The target was a DUF6924 domain-containing protein from Saccharopolyspora, and the sequence used may represent a single domain of it. Its binding site comprised an acidic loop bearing a phenylalanine, a helix bearing a methionine, the loop following that helix, and a few residues near the N-terminus.

Target sequence: MKPFPTWDENSDMLLVRTDFSDDAVWRSVLSRMQGPTPEDEDEFTAEYLIVDDPAYAGLAKEQIYELTDPERGALFVVDKTTITDPEHPVWIVSVSDENERIDFRCLPEEAIGIENNLSMANMDLEEFHEAADSDGVFRGFED

Starting design, an 84-residue helical minibinder: MRIIRRVVRRLMRQTEGEPELNRRARELEERIVDLMERYPDRTDEAEQEALEEHRGQWEPGMSLESIADHLEILIDRTQELLEA

A model of the two together, with the target as the first chain:
Amino acid sequence: MKPFPTWDENSDMLLVRTDFSDDAVWRSVLSRMQGPTPEDEDEFTAEYLIVDDPAYAGLAKEQIYELTDPERGALFVVDKTTITDPEHPVWIVSVSDENERIDFRCLPEEAIGIENNLSMANMDLEEFHEAADSDGVFRGFED
Amino acid sequence: MRIIRRVVRRLMRQTEGEPELNRRARELEERIVDLMERYPDRTDEAEQEALEEHRGQWEPGMSLESIADHLEILIDRTQELLEA
Repeated sequence: MKPFPTWDENSDMLLVRTDFSDDAVWRSVLSRMQGPTPEDEDEFTAEYLIVDDPAYAGLAKEQIYELTDPERGALFVVDKTTITDPEHPVWIVSVSDENERIDFRCLPEEAIGIENNLSMANMDLEEFHEAADSDGVFRGFED
Repeated sequence: MRIIRRVVRRLMRQTEGEPELNRRARELEERIVDLMERYPDRTDEAEQEALEEHRGQWEPGMSLESIADHLEILIDRTQELLEA
């Protein structure tokens, strides 16, 4: 299997593309994950280390575990479900050996807050997982 | 100070069109570099303590200014820990 890009402490969270069936949807999902909109030009945006390589088409969760290390904590995956489901739920995979390996999904727009809070060490991934809806999709915190 | 520096560098990139905020971000980065040069073996530990003390204190609101405010708080605290 081809290794993921080398990670170090200066690297952003990985965003791995594993479905290549629809480039237009992929670009739309990516745009929604990055923000900001034109109206919010002074908004702090999310940045990712993007892996957009057909060599990773169709990776399973266990292969993702084999290709990364615990220090990365978690990564985003845009897979077949993301591309084909009308809500485009983005897959989030925890690879940490210290914590239980969890996975869940989020709406593309919610990835911004998740990424920012993790990269600032302000919140833990488990807080978003616990707030996900019963279908496993995080759609925001309730007010 | 790897975590805080990465975020400050992102702020520098995202403020290129806002000169005063960009200058503020560059000044924060200069402070980080100075601390890392003066305390090369201790900055990551001090950073982790400052981050842990301030968990959950960043208010929602994704404005570039609010991030700069929070980063400055974290850098101030990290410096206090290094100089104590």

On the target, the acidic loop ran from E41 to E47 and included F44, while the stretch from E115 to D124 included M120. All structures and binding outcomes described here were computed predictions, and none was measured experimentally. Each mutant was made from the best design so far and compared with it.

The first mutant combined L64D and H70M in binder helix 4. L64 had packed against target D42, E43 and F44, whereas H70 had only grazed target M120. The mutant's predicted affinity fell below that of the starting design. D64 kept the backbone hydrogen bond to target D42 and added one to the F44 backbone, but lost the packing, and M70 made no stable contact. A carboxylate probably suited the acidic loop poorly, although the two substitutions were not separated.

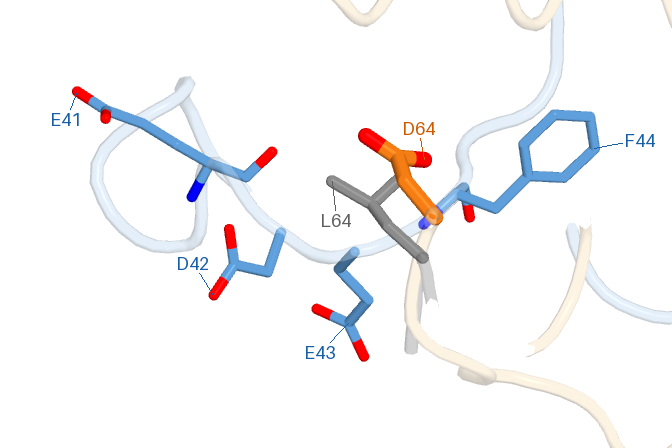
Binder L64D beside target E41, D42, E43 and F44, with the old side chain in gray, the new one in orange and target residues in blue. Dashes in these pictures mark polar contacts in a single prediction; some don't hold up in repeat predictions, and the text doesn't count them.

Q14W, in binder helix 1, was paired with W58Y, in the loop before helix 4. Q14 had packed against target F44 and T45 and hydrogen-bonded to T45 and E47, while W58 had rested on target N116 and M120. In the model, the pair appeared to impair binding severely. Y58 retained its neighbours, but W14 lost the bonds to target E47 and the T45 backbone, and binder V7, R10 and L11 all came away from target F44. The bulky indole at position 14 may have prevented helix 1 from seating closely.

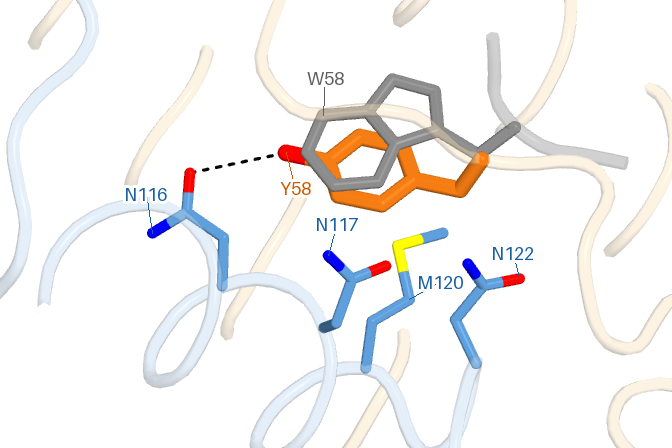
Binder W58Y with target N116, N117, M120 and N122.

R10Y replaced a helix 1 arginine that had formed salt bridges with target D12 and E115 and lain against F44 and E47. With it in place, predicted binding was far weaker than for the starting design. The complex could not be modelled reliably, so no new contacts could be assigned. A rigid, neutral ring was presumably a poor substitute for a flexible cation among these carboxylates.

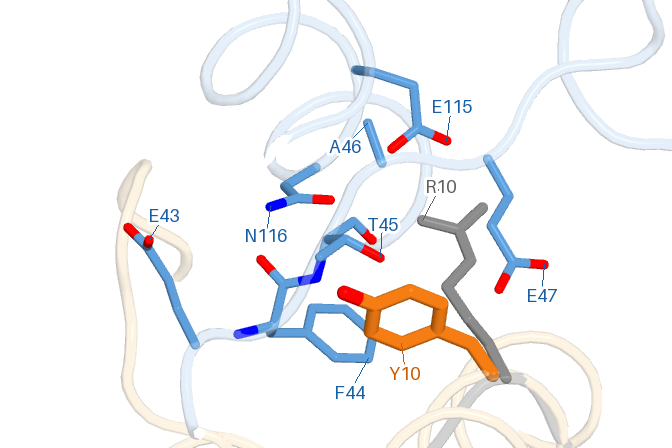
Binder R10Y, superimposed on the earlier design's pose, with target E43 to E47, E115 and N116.

L11F and L64A altered two binder leucines that had both touched target F44, with L64 also contacting D42 and E43. This mutant was predicted to bind less strongly than the starting design. F11 still met target F44, but A64 made no stable contact, and binder M62 lost its backbone hydrogen bond to F44. These losses suggested that alanine was too short to support the acidic loop, though an effect of L11F could not be excluded.

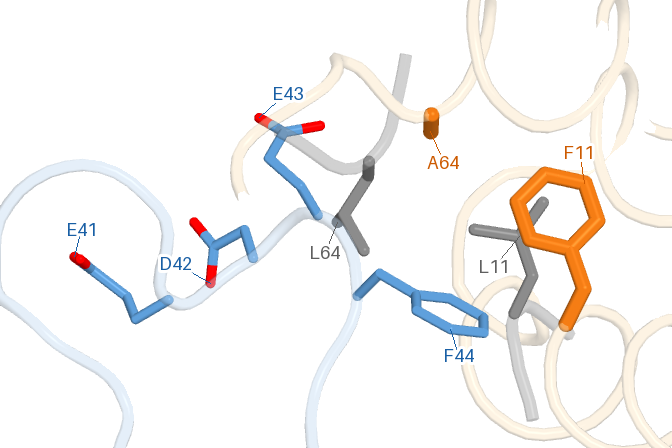
Binder L64A and L11F beside target E41 to F44.

R10E reversed the charge of the binder residue that had bridged target D12 and E115, and the accompanying I67M changed a helix 4 contact with target F44. Computed affinity sank far below that of the starting design. No dependable pose emerged. Repulsion between E10 and the target's carboxylates was a plausible cause, but the share of I67M was unknown.

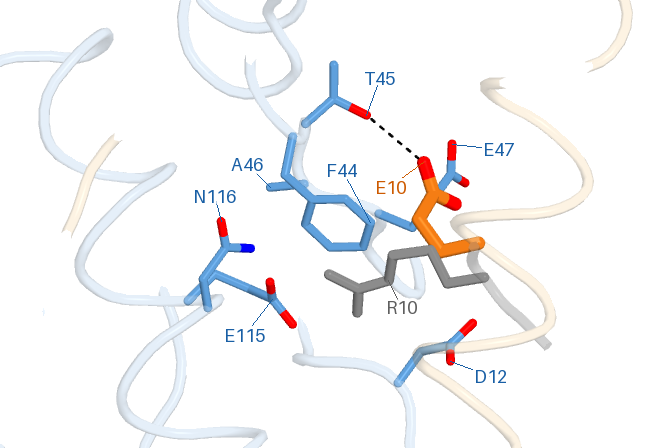
Binder R10E with target D12, F44 to E47, E115 and N116.

P60S changed a binder loop residue with no stable target contact, and L64R replaced the leucine lying against target D42, E43 and F44. When modelled, the pair appeared to enhance binding, and this mutant became the best design so far. R64 preserved the backbone bond to target D42 and the packing against D42 and F44, while adding hydrogen bonds to the E41 and E43 backbones. S60 only brushed target G113 and N117, and binder R55 gained a bond to the backbone of target A121. Arginine probably suited the acidic loop because it offered both an aliphatic stem and a cationic hydrogen-bond donor, although P60S may also have contributed.

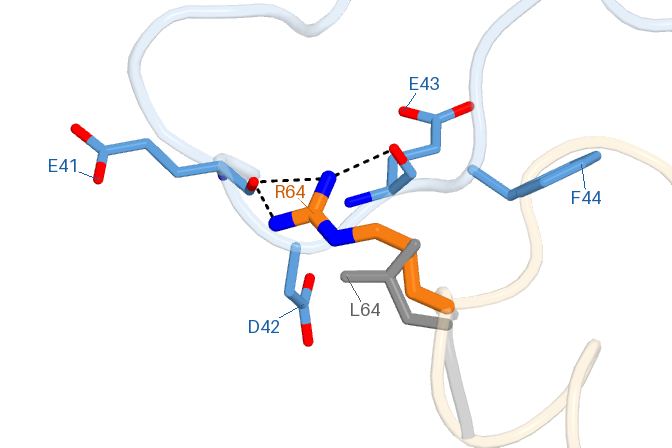
Binder L64R beside target E41 to F44.

W58F reduced the binder loop aromatic that now lay against target N116, N117, M120 and N122. With this substitution, predicted binding was about the same as for the best design so far, and tryptophan was kept. F58 lost the contact with target N117 but held the others, including the backbone-mediated bond to N122. A smaller aromatic ring thus seemed sufficient.

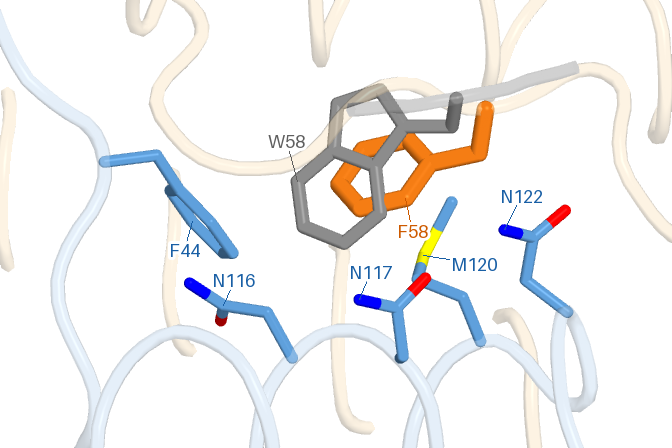
Binder W58F with target F44, N116, N117, M120 and N122.

V7M lengthened a helix 1 side chain that had touched target F44 and M120. The mutant was predicted to bind more strongly than the best design so far and was carried forward. M7 kept both contacts and also reached target S119, while binder R2 gained contact with target W7 and binder R6 with target S11. The longer, flexible methionine probably filled this largely nonpolar space better than valine.

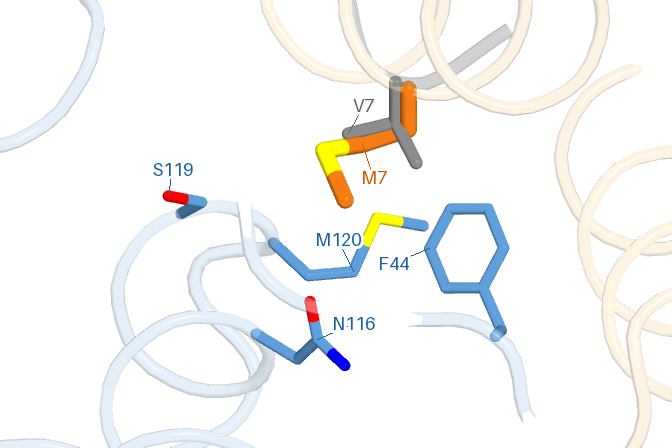
Binder V7M with target F44, N116, S119 and M120.

Q57M changed a binder loop residue that had bonded to target N122 through its own backbone. Predicted affinity dropped far below that of the best design so far. The backbone bond survived, so the local contacts did not explain the result. The losses lay in helix 1, where binder R6, M7 and Q14 gave up interactions with target S11, S119 and E47, respectively, suggesting an indirect effect.

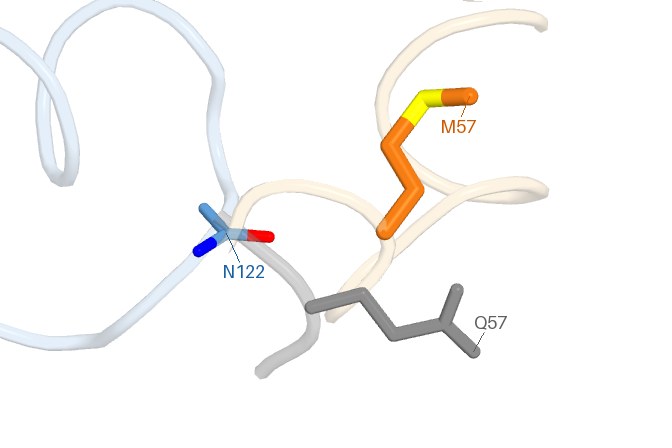
Binder Q57M beside target N122.

R2V and W58R were introduced together. R2, near the binder's N-terminus, had leaned on target W7, and W58 had covered target F44, N116, N117 and M120. The modelled pair appeared to weaken binding greatly. V2 made no lasting contact, R58 only skimmed target N117 and N122, and binder R64 lost its backbone-to-backbone bond with target D42. Arginine probably could not replace an aromatic ring over this partly nonpolar patch, and the loss of R2 may have added to the cost.

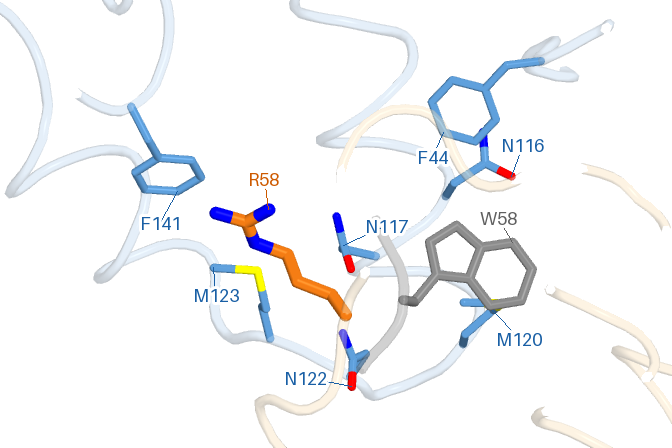
Binder W58R with nearby target residues, including F44, N116, N117, M120 and N122.

L71V and L74F changed two helix 4 leucines, of which L71 had packed against target M120 and L74 had scarcely reached it. With both in place, computed binding was much weaker than for the best design so far. Neither new residue held a stable target contact. Valine may have been too short to reach M120, and the larger ring at position 74 did not appear to compensate.

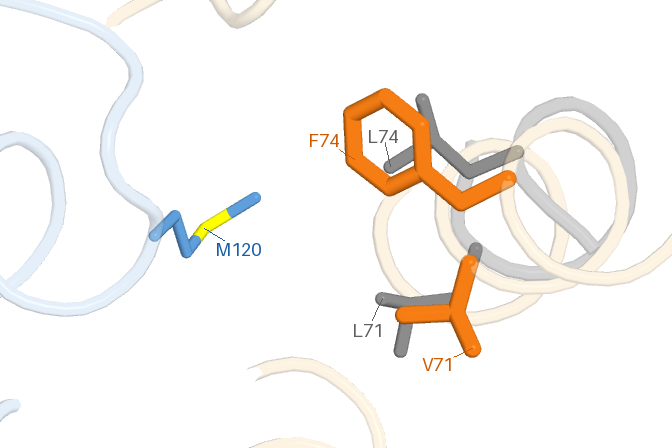
Binder L71V and L74F near target M120.

R6P removed a helix 1 arginine that had packed against and hydrogen-bonded to target S11, while I32V shortened a helix 2 residue without stable target contact. This mutant was predicted to bind more strongly than the best design so far and replaced it. Neither new residue engaged the target steadily, but binder R2 gained a salt bridge with target E71, and binder R10 a hydrogen bond to the backbone of target T45. Proline can be tolerated near the start of a helix and may have adjusted this segment, but the contacts did not establish which substitution helped.

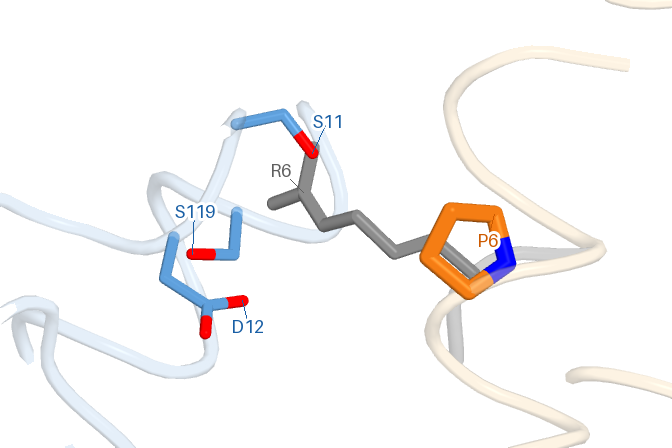
Binder R6P with target S11, D12 and S119.

R10A truncated the binder arginine that now lay against target F44 and E47, bonded to the T45 backbone and formed a salt bridge with E115. The mutant's expected affinity was lower than that of the best design so far. A10 retained only the contact with target F44. Together with the tyrosine and glutamate mutants, this suggested that position 10 needed arginine's reach and positive charge, with a small neutral residue being the least disruptive replacement tried.

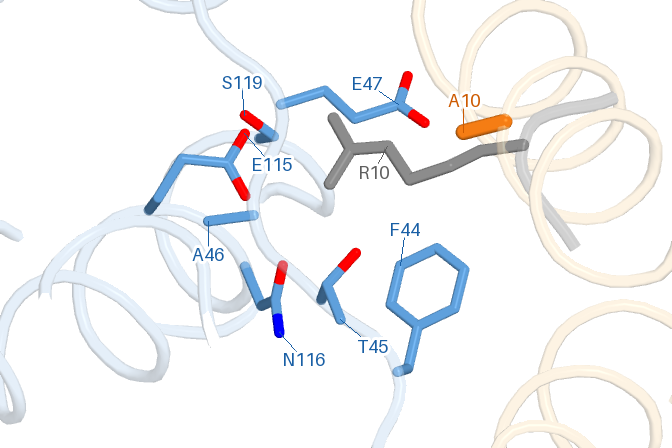
Binder R10A with target F44 to E47, E115, N116 and S119.

Q57M was then combined with S63P in the same binder loop. Q57 had by now only light contact with target N122, as had S63 with target D42, E43 and F44. In the model, the combination appeared to impair binding heavily. M57 bonded to target N122 through its backbone, P63 made no stable contact, and binder R10 and L11 lost their packing against target F44. Since Q57M alone had been strongly unfavorable in an earlier design, the proline was not necessarily responsible.

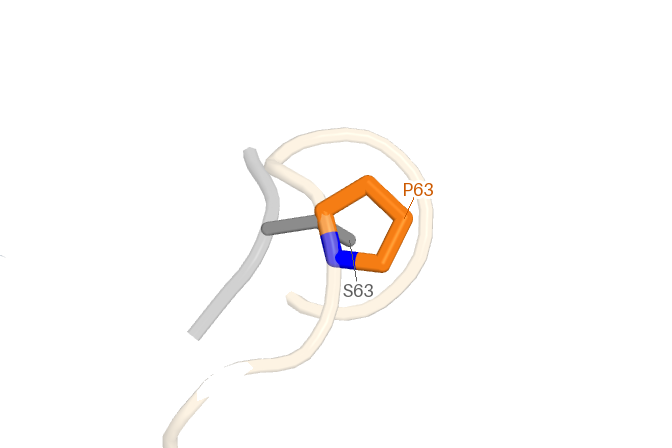
Binder S63P, with the old binder superimposed on the new pose and no target residue close enough to be drawn.

R2L was tested alongside R10A. Binder R2 had packed against target W7 and formed salt bridges with D8 and E71, while binder R10 had engaged target F44, T45, E47 and E115. With both arginines replaced, predicted binding was far weaker than for the best design so far. L2 found no lasting contact, and A10 again touched only F44. The decline exceeded that for R10A alone, implying that the interactions of R2 also mattered.

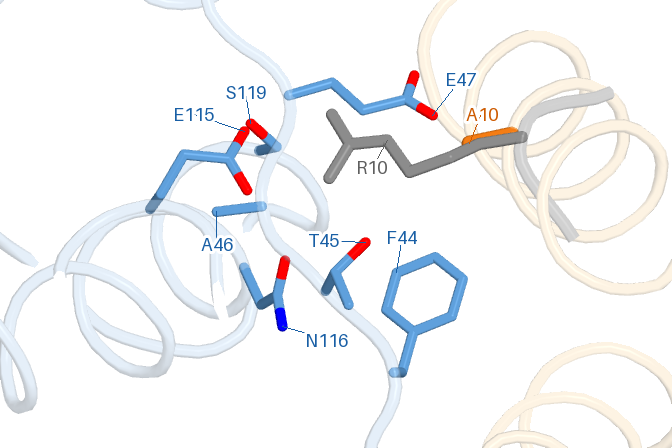
Binder R10A in the double mutant, with target F44 to E47, E115, N116 and S119.

E27D shortened a helix 2 residue that had no stable contact with the target. The mutant was predicted to bind about as strongly as the best design so far and was not carried forward. D27 likewise stayed out of the interface, consistent with a conservative change having little effect there.

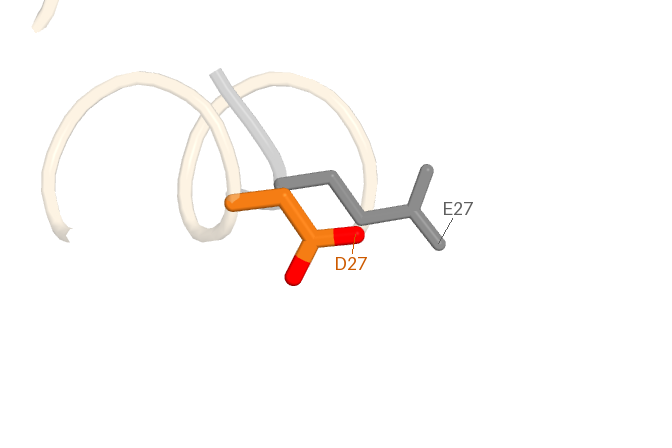
Binder E27D, with no target residue near enough to be shown.

I67A and H70Y changed neighbouring turns of binder helix 4. I67 had packed against target F44 and M120, whereas H70 had only brushed M120 and N122. Predicted affinity rose above that of the best design so far, and both substitutions were kept. A67 still touched target F44, while Y70 packed against M120 and hydrogen-bonded to N122. Binder L51 and W58 also gained contacts with target A121 and F44, respectively. The smaller residue may have made room for the larger, although neither substitution was tested alone.

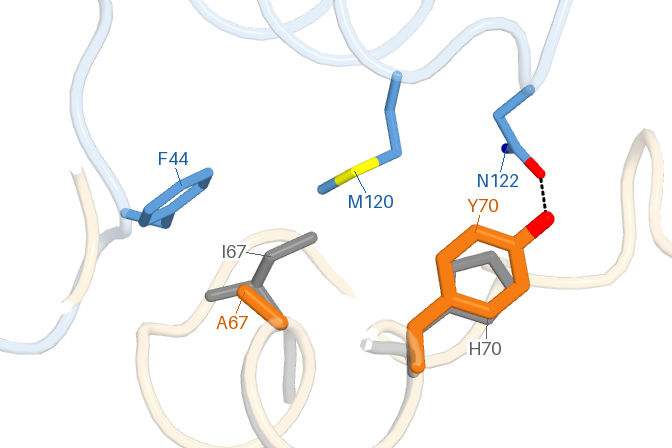
Binder I67A and H70Y with target F44, M120 and N122.

Q14R was paired with the reversion Y70H. Binder Q14 had contacted target F44, T45 and E47, and binder Y70 had contacted target M120 and N122. This mutant was predicted to bind much less strongly than the best design so far. R14 formed salt bridges with target E47 and E115 but lost the bonds to T45, and H70 kept M120 but lost N122. The binder also shifted, separating its R10 from target F44 and its I3 from target M120. The new charge pairs apparently did not offset the lost hydrogen bonds and packing.

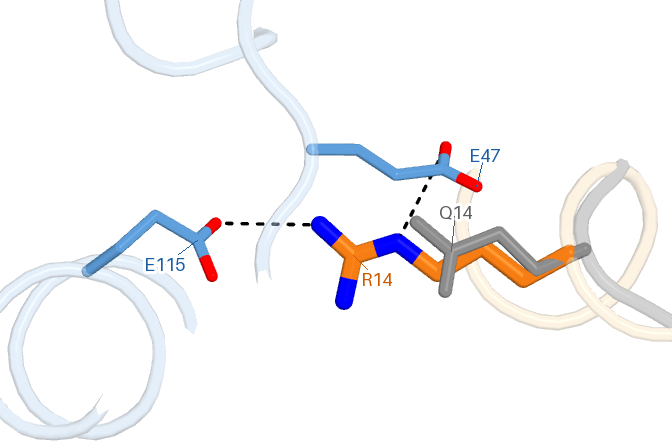
Binder Q14R with target E47 and E115, the old binder being superimposed on the new pose.

The best design overall therefore carried R6P, V7M, I32V, P60S, L64R, I67A and H70Y. It was predicted to bind far more strongly than the starting design, and its interface was modelled with confidence.

Final design: MRIIRPMVRRLMRQTEGEPELNRRARELEERVVDLMERYPDRTDEAEQEALEEHRGQWESGMSRESAADYLEILIDRTQELLEA

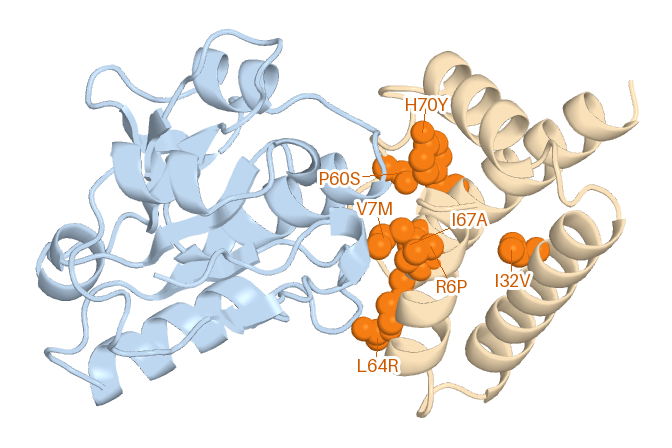
The whole final complex, with the target in pale blue, the binder in pale orange and side chains that differ from the starting design as orange spheres.

Taken together, the predictions favored a binder that covered target F44 and M120 with nonpolar side chains. These comprised methionine at binder position 7, tryptophan or phenylalanine at 58, the retained leucines at 11 and 71, and alanine at 67 paired with tyrosine at 70. Around this core, they favored arginine at binder positions 2, 10 and 64, directed respectively at target D8 and E71, at E115, and at the backbone of the acidic loop. Binder Q14 supplied hydrogen bonds to target T45 and E47, while the backbone of the binder loop held target N122 and F44.

The predictions disfavored replacing binder R10 or placing methionine at 57. On the less direct evidence of double mutants, they also disfavored acidic or very small residues at 64, nonpolar residues at 2, larger residues at 14 and shortening at 71. Although the site was acidic, mutants with arginine at 14 or 58 fared poorly, so positive charge appeared useful only where it preserved the packing against target F44 and M120.